# Reading substitutions in a minibinder against RimM

The target is ribosome maturation factor RimM from Erysipelothrix: MELINIGIIQKPFGIRGEVKIMPKTDFVKERFAKGNHIMMELNGKSYPFVIESMRNHKGSVLVKFEGLDTLNDVEHFHQGELFISKEMMHELPEDEYYFSDLEDCHVFSNNIELGIVSEVMDTPAHPILRVKAEDRDILIPFVEKFIAGVDIDEKRIDVDWMEGL

The starting binder has 70 residues: QRELSFEEEYRIFRAAIKSYYKEGIITKEEKEKFLRELEEARRIQDKEYLEKLEKIFFKIFLTRNPQPKQ

This is the structural model for those sequences.
Amino acid sequence: MELINIGIIQKPFGIRGEVKIMPKTDFVKERFAKGNHIMMELNGKSYPFVIESMRNHKGSVLVKFEGLDTLNDVEHFHQGELFISKEMMHELPEDEYYFSDLEDCHVFSNNIELGIVSEVMDTPAHPILRVKAEDRDILIPFVEKFIAGVDIDEKRIDVDWMEGL
Amino acid sequence: QRELSFEEEYRIFRAAIKSYYKEGIITKEEKEKFLRELEEARRIQDKEYLEKLEKIFFKIFLTRNPQPKQ
């Protein structure tokens, strides 16, 4: 089981239980949305949080957790690291990766290598992987329908996609 | 190096149990069992019991996803 860091608690904001977050994800609105399930790790202990609200304030991300309503409730959370499970990451594959981390990944379909990501094109609907194959480029939308898995450490992307069918 | 107080842990855990049921991650029976055991841990102020419940719950966090709808 693997945990994915999506942010770090910086400090309290105000007196009603909000905290400032330093995000570690490009998709703050989606990952910190009301009702989302997040685990905080602080001083070797894990605490299950539910997001009550998220808002932007002068370029900062402010989050409130259910059950924690005052400054006293949250004042000791400095440096708390916020995580989702790897299972949650696969529901929104574009959300958990910097585009630069996807570059140079080897792309496989049914365990057959298609090529290497040369570029990630940012379009209004979704990112598109440009996969450089032996004699052509293959364009694969970076969406759950086509992306079976991403392993940044192994530089590997598995897709459910068949060109020419 | 500060820990959450027992009451802070109780409040966040109770909220999480209810939310996991609402999102279809745990069954009604599992929710009722967790809440019953959580309330017992609170009643006797047994931090070790609370921590054991949290460890079981953490495994659910690691292995289960929210269901998008019924």

The site centres on target strands bearing H37, M39 and K45 through V50, flanked by L3 and by L68, H76 and F77. The binder meets it mainly through helices 1 and 3 and its N-terminal loop.

All structures and binding effects here are computed, not measured. Each round modifies the parent, the best design so far.

## Round 1: I12M

Binder I12, in helix 1, rests against target Y47, F49 and L68. Consider I12M, which is predicted to worsen binding. The variant has no reliable pose, so its contacts are unknown; flexible methionine may fit this hydrophobic patch less well than β-branched isoleucine. The parent stays.

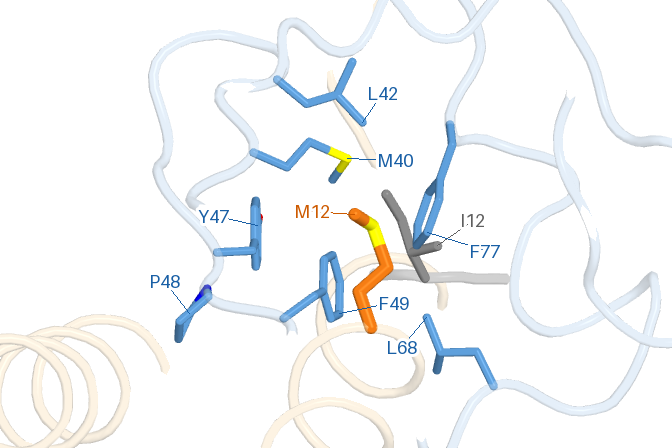
I12M, with the old side chain gray, the new one orange, and target residues including Y47, F49 and L68 blue. In every panel, a dashed line is a polar contact in that particular model; the text goes by what most predictions agree on, which may be fewer bonds.

## Round 2: Q1S+E3I

In the binder's N-terminal loop, Q1 touches target N43, while E3 only grazes target K45, Y47 and H76. According to the structural model, Q1S+E3I leaves binding about the same. S1 has no lasting partner, whereas I3 meets target L42, N43, Y47, H76 and F77. Gains and losses may cancel, and neither substitution is kept.

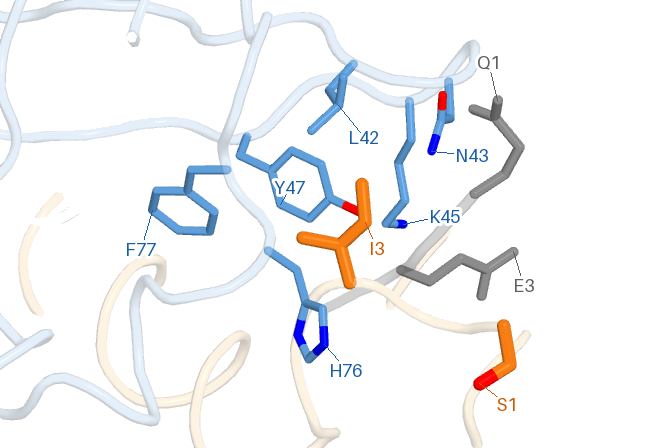
Q1S+E3I beside target L42, N43, Y47 and H76.

## Round 3: R2A

Binder R2 forms a salt bridge with target E75 and leans on target H76. What R2A does to predicted binding is strengthen it greatly. The pose shifts: the A2 backbone hydrogen-bonds to target N43, binder L4 reaches target L42, and binder E9 hydrogen-bonds to target Y47. This new seating plausibly outweighs the salt bridge. The variant becomes the parent.

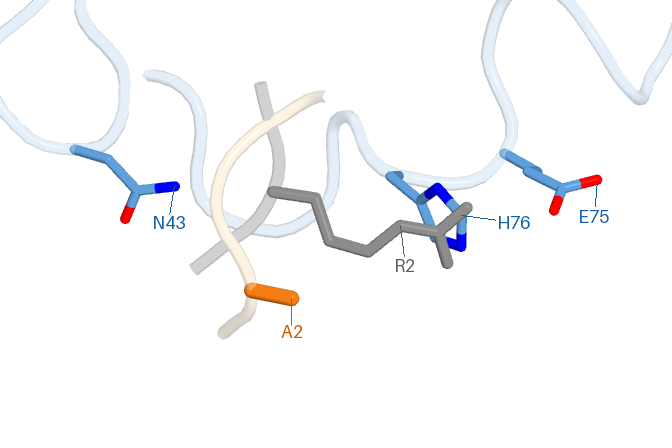
R2A with target N43, E75 and H76.

## Round 4: R11Y+E23M

In helix 1, binder R11 pairs with target D73 and hydrogen-bonds to the target N72 backbone; binder E23 lies on target G35 and V50, near the like-charged E66. Against the target, R11Y+E23M is predicted to perform far worse than the parent, and is dropped. No dependable pose emerges. Losing arginine's polar bonds may matter, but the two effects cannot be separated.

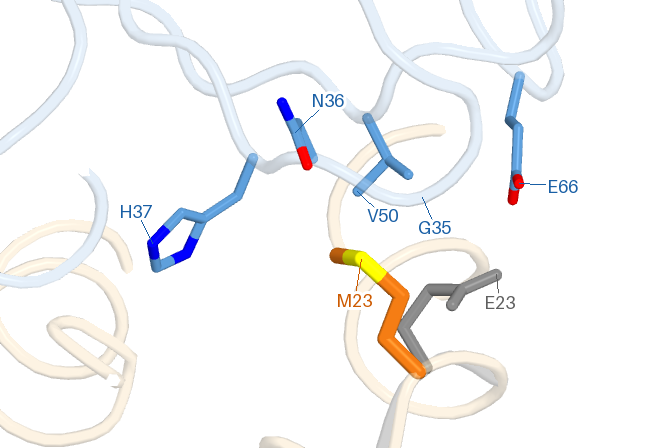
E23M laid onto the parent's pose, near target G35, V50 and E66.

## Round 5: Y20F

Binder Y20, in helix 1, covers target H37, P48 and V50. In this binder, Y20F sharply reduces modelled binding, so tyrosine stays. The variant cannot be placed with confidence. Only a hydroxyl is removed, and it has no evident hydrogen bond to the target, so the contacts do not explain the loss.

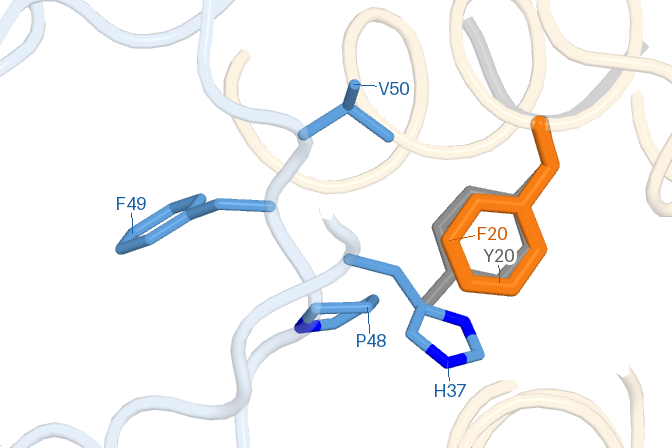
Y20F laid onto the parent's pose, by target H37, P48 and V50.

## Round 6: I25L+L62I

Binder loop residue I25 touches target H37, and L62 in helix 3 touches target L3. With I25L+L62I, predicted affinity falls steeply, and the parent stands. The pose becomes uncertain. Both substitutions preserve size and hydrophobicity, which suggests that branching matters at one position or both.

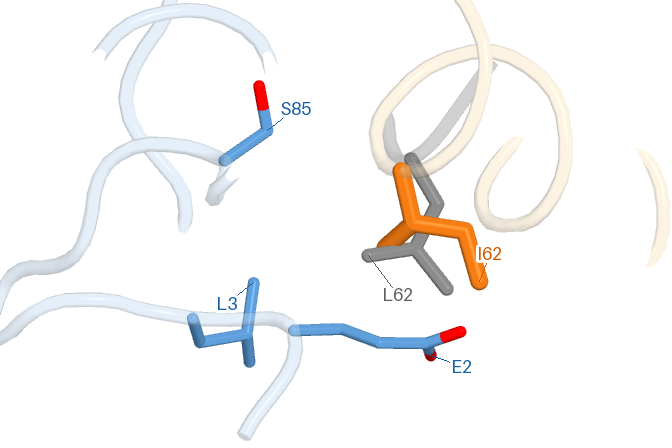
L62I near target E2, L3 and S85.

## Round 7: Y20W+N65L

Binder Y20 spans target H37, P48 and V50, while binder loop residue N65 skims the target around E87 and M88. Consider Y20W+N65L, which is expected to worsen binding greatly. In a shifted pose, W20 retains only target P48, and L65 brushes target M88. The indole may be too bulky, though its effect is not isolated. Neither is kept.

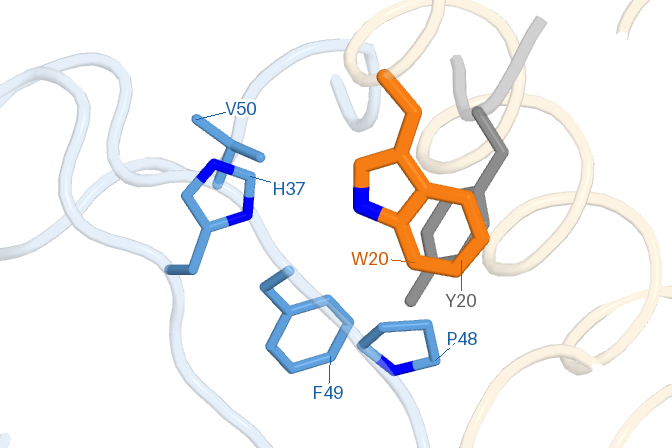
Y20W against target H37, P48 and V50.

## Round 8: L4Q

Binder loop residue L4 nestles among target L42, Y47, H76 and F77. According to the structural model, L4Q greatly decreases binding. Q4 still touches target Y47 and hydrogen-bonds to the H76 backbone, but gives up the other packing. A polar amide seems a poor match for this largely hydrophobic pocket, and leucine stays.

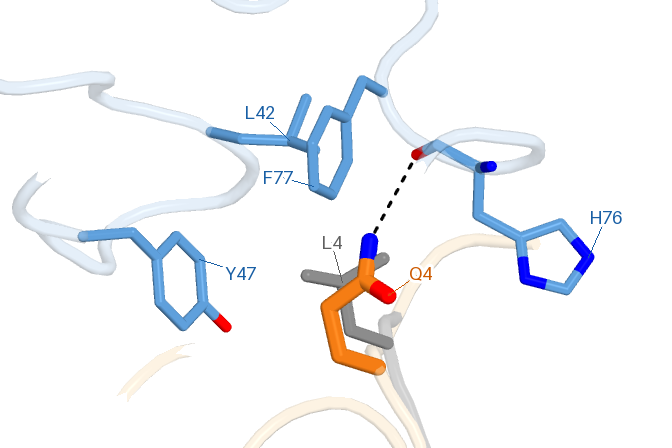
L4Q among target L42, Y47, H76 and F77.

## Round 9: R11L+L62E

Binder R11 bonds to target N72 and D73, and binder L62 sits against target L3. What R11L+L62E does to computed binding is weaken it severely. No trustworthy pose results. Removing a salt bridge or placing a charge beside a leucine could each be responsible. The parent is unchanged.

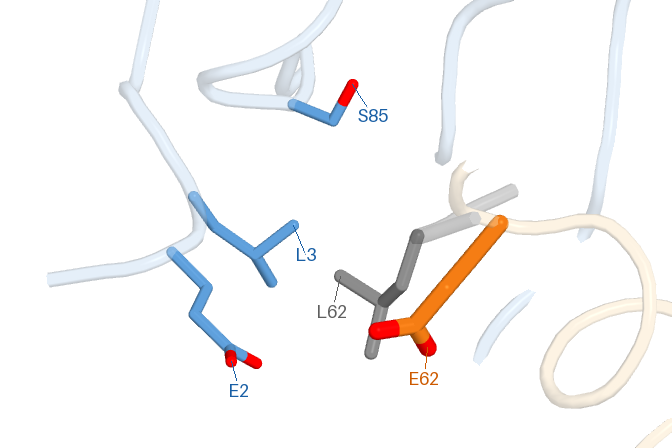
L62E laid onto the parent's pose, near target E2, L3 and S85.

## Round 10: E8Q

Binder E8, in helix 1, touches and hydrogen-bonds to target H76. The E8Q variant is predicted to perform far worse than the parent, and is set aside. Q8 turns to target L68 and hydrogen-bonds to D73, while in the shifted pose binder L4 loses target L42 and H76. Glutamate's bond may help keep the neighbouring loop seated.

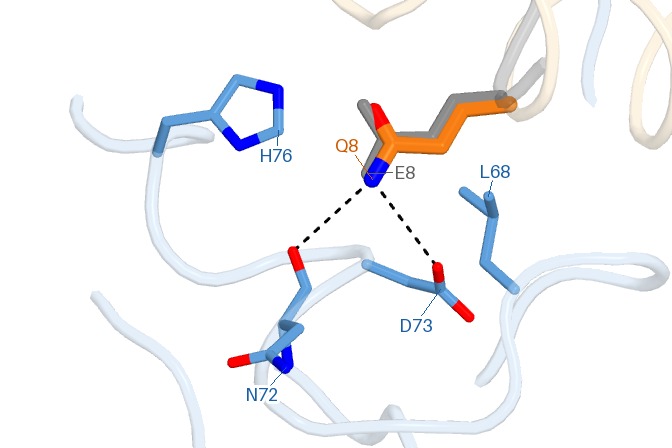
E8Q near target L68, D73 and H76, with the parent laid onto the new pose.

## Round 11: L4V

Binder L4 contacts target L42, Y47, H76 and F77. In this binder, L4V strongly reduces predicted binding. V4 reaches only target Y47. Together with L4Q, this suggests that the pocket needs both reach and hydrophobicity. Leucine is retained.

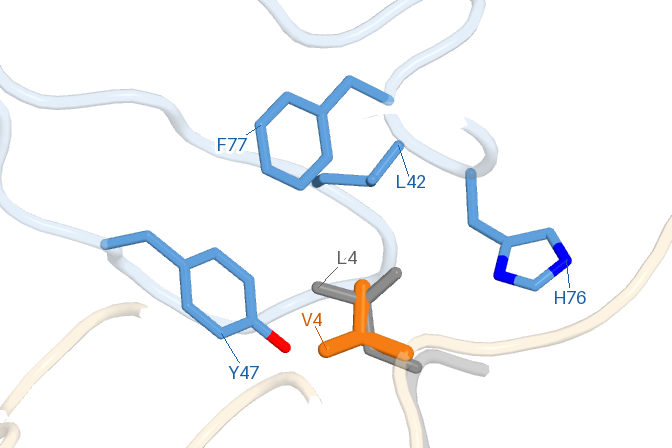
L4V among target L42, Y47, H76 and F77.

## Round 12: I12L

In the current parent, I12 lies against target Y47, F49 and F77. When the binder is modified by I12L, its computed affinity falls sharply, so isoleucine stays. As with methionine, no reliable pose is found. Both replacements are hydrophobic but lack β-branching, pointing to a need for isoleucine's shape.

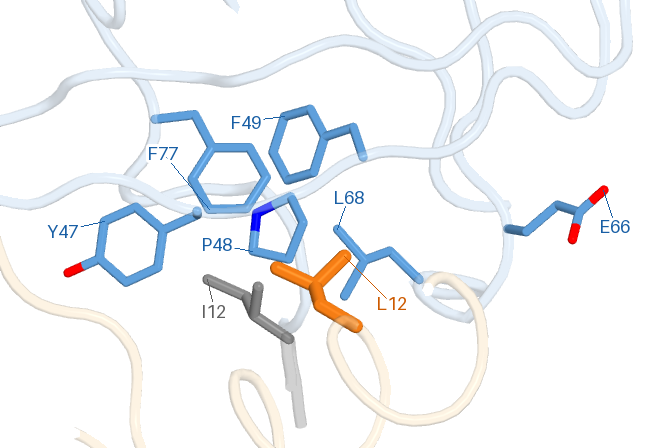
I12L beside target Y47, F49 and F77.

## Round 13: A2R+E23Y

The binder's A2 backbone hydrogen-bonds to target N43, and its E23 rests on target G35 and V50, close to acidic E66. Consider A2R+E23Y, which is predicted to improve binding. R2 keeps the backbone bond and touches target H76. Y23 hydrogen-bonds to target K34 and E66 while lying across G35, V50 and E66, probably replacing charge repulsion with a complementary fit. This variant becomes the parent, so alanine at position 2 appears dispensable.

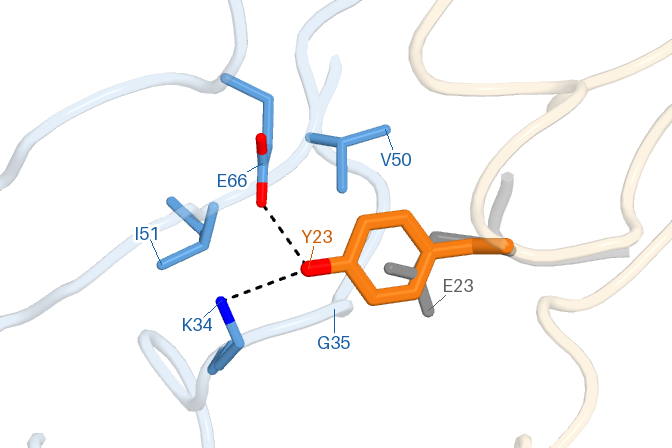
E23Y with target K34, G35, V50 and E66.

## Round 14: F13G+F57A

Binder F13 in helix 1 contacts target Y47 and P48, and binder F57 in helix 3 meets the same proline. According to the structural model, F13G+F57A greatly decreases binding. The pose shifts, G13 holds no stable contact, and A57 scarcely reaches target P48. Lost aromatic packing is a likely cause, and glycine may also loosen the helix. Both are discarded.

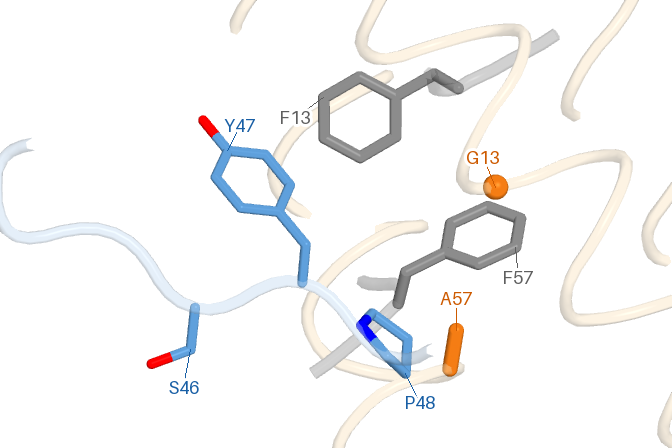
F13G+F57A around target S46, Y47 and P48.

## Round 15: K69R

K69, in the binder's C-terminal tail, has no consistent target partner. What K69R does to predicted binding is leave it essentially as is. R69 finds no steady partner either, as might be expected for a conservative change outside the interface. The parent stays.

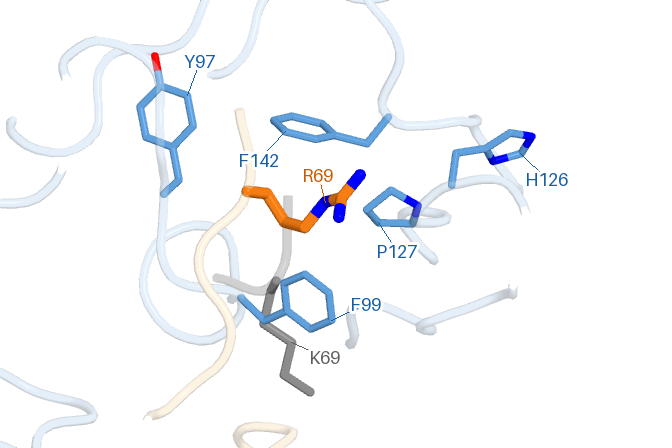
K69R with target Y97, F99 and H126, the parent laid onto the new pose.

## Round 16: S19A+K69R

Binder S19, in helix 1, touches target V50 and E66, while binder K69 is unengaged. Against the target, S19A+K69R is predicted to perform on par with the parent, which is retained. A19 keeps the same contacts, and R69 remains free. Since K69R alone changes little, the serine hydroxyl seems unnecessary.

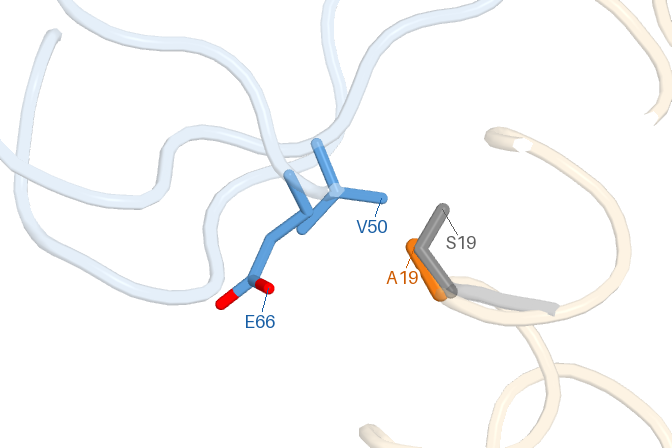
S19A beside target V50 and E66.

## Round 17: A15L+E54L

Binder A15 in helix 1 faces target G67 and L68; binder E54 in helix 3 touches target K45 and S46, hydrogen-bonding to the latter's backbone. With A15L+E54L, modelled affinity falls steeply. L15 keeps its partners, but L54 merely grazes target P48, and as the pose shifts binder E8 loses target H76. Crowding at 15 or lost polar contact at 54 could explain this. Neither is kept.

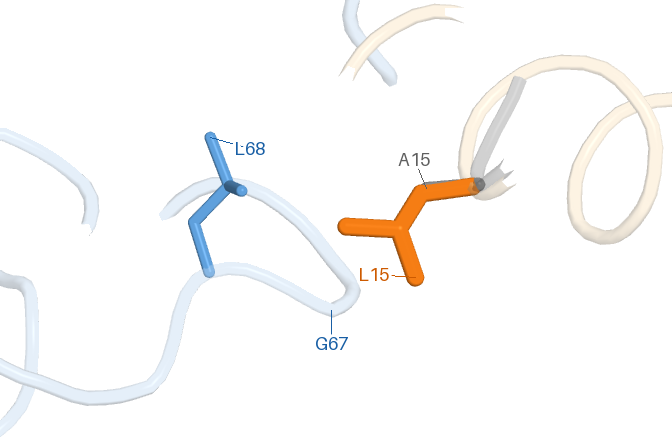
A15L by target G67 and L68, with the parent laid onto the new pose.

## The best design and what RimM wants

The best design overall comes from round 13: QRELSFEEEYRIFRAAIKSYYKYGIITKEEKEKFLRELEEARRIQDKEYLEKLEKIFFKIFLTRNPQPKQ

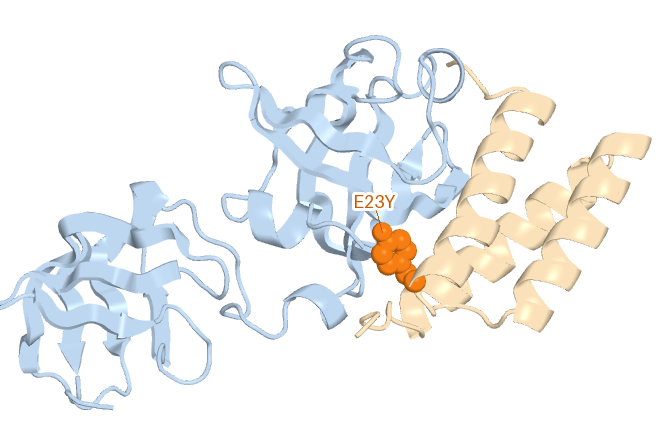
The final complex, with the target pale blue, the binder pale orange, and the side chain that differs from the start as orange spheres.

This design has a confidently modelled interface and is predicted to bind far better than the start. Because position 2 returns to arginine, E23Y is the only net substitution and accounts for that difference.

The predictions favor closely fitted hydrophobic side chains around target Y47: leucine at binder position 4 and isoleucine at 12. They also favor glutamate at 8 to bond with target H76, tyrosine at 20 over target H37, P48 and V50, and tyrosine at 23 to engage target K34 and E66. Binder F58 and F61 cover the target's L3 and M39 patch, though neither is varied.

Paired substitutions argue more tentatively for keeping the binder's aromatic F13 and F57, small A15, charged R11 and E54, and aliphatic I25 and L62. Binder positions 1, 2, 3, 19 and 69 appear more tolerant.

The models disfavor an acid beside target E66, a shorter or polar side chain at binder position 4, and even conservative swaps at 8, 12 and 20, where similar chemistry does not preserve predicted binding.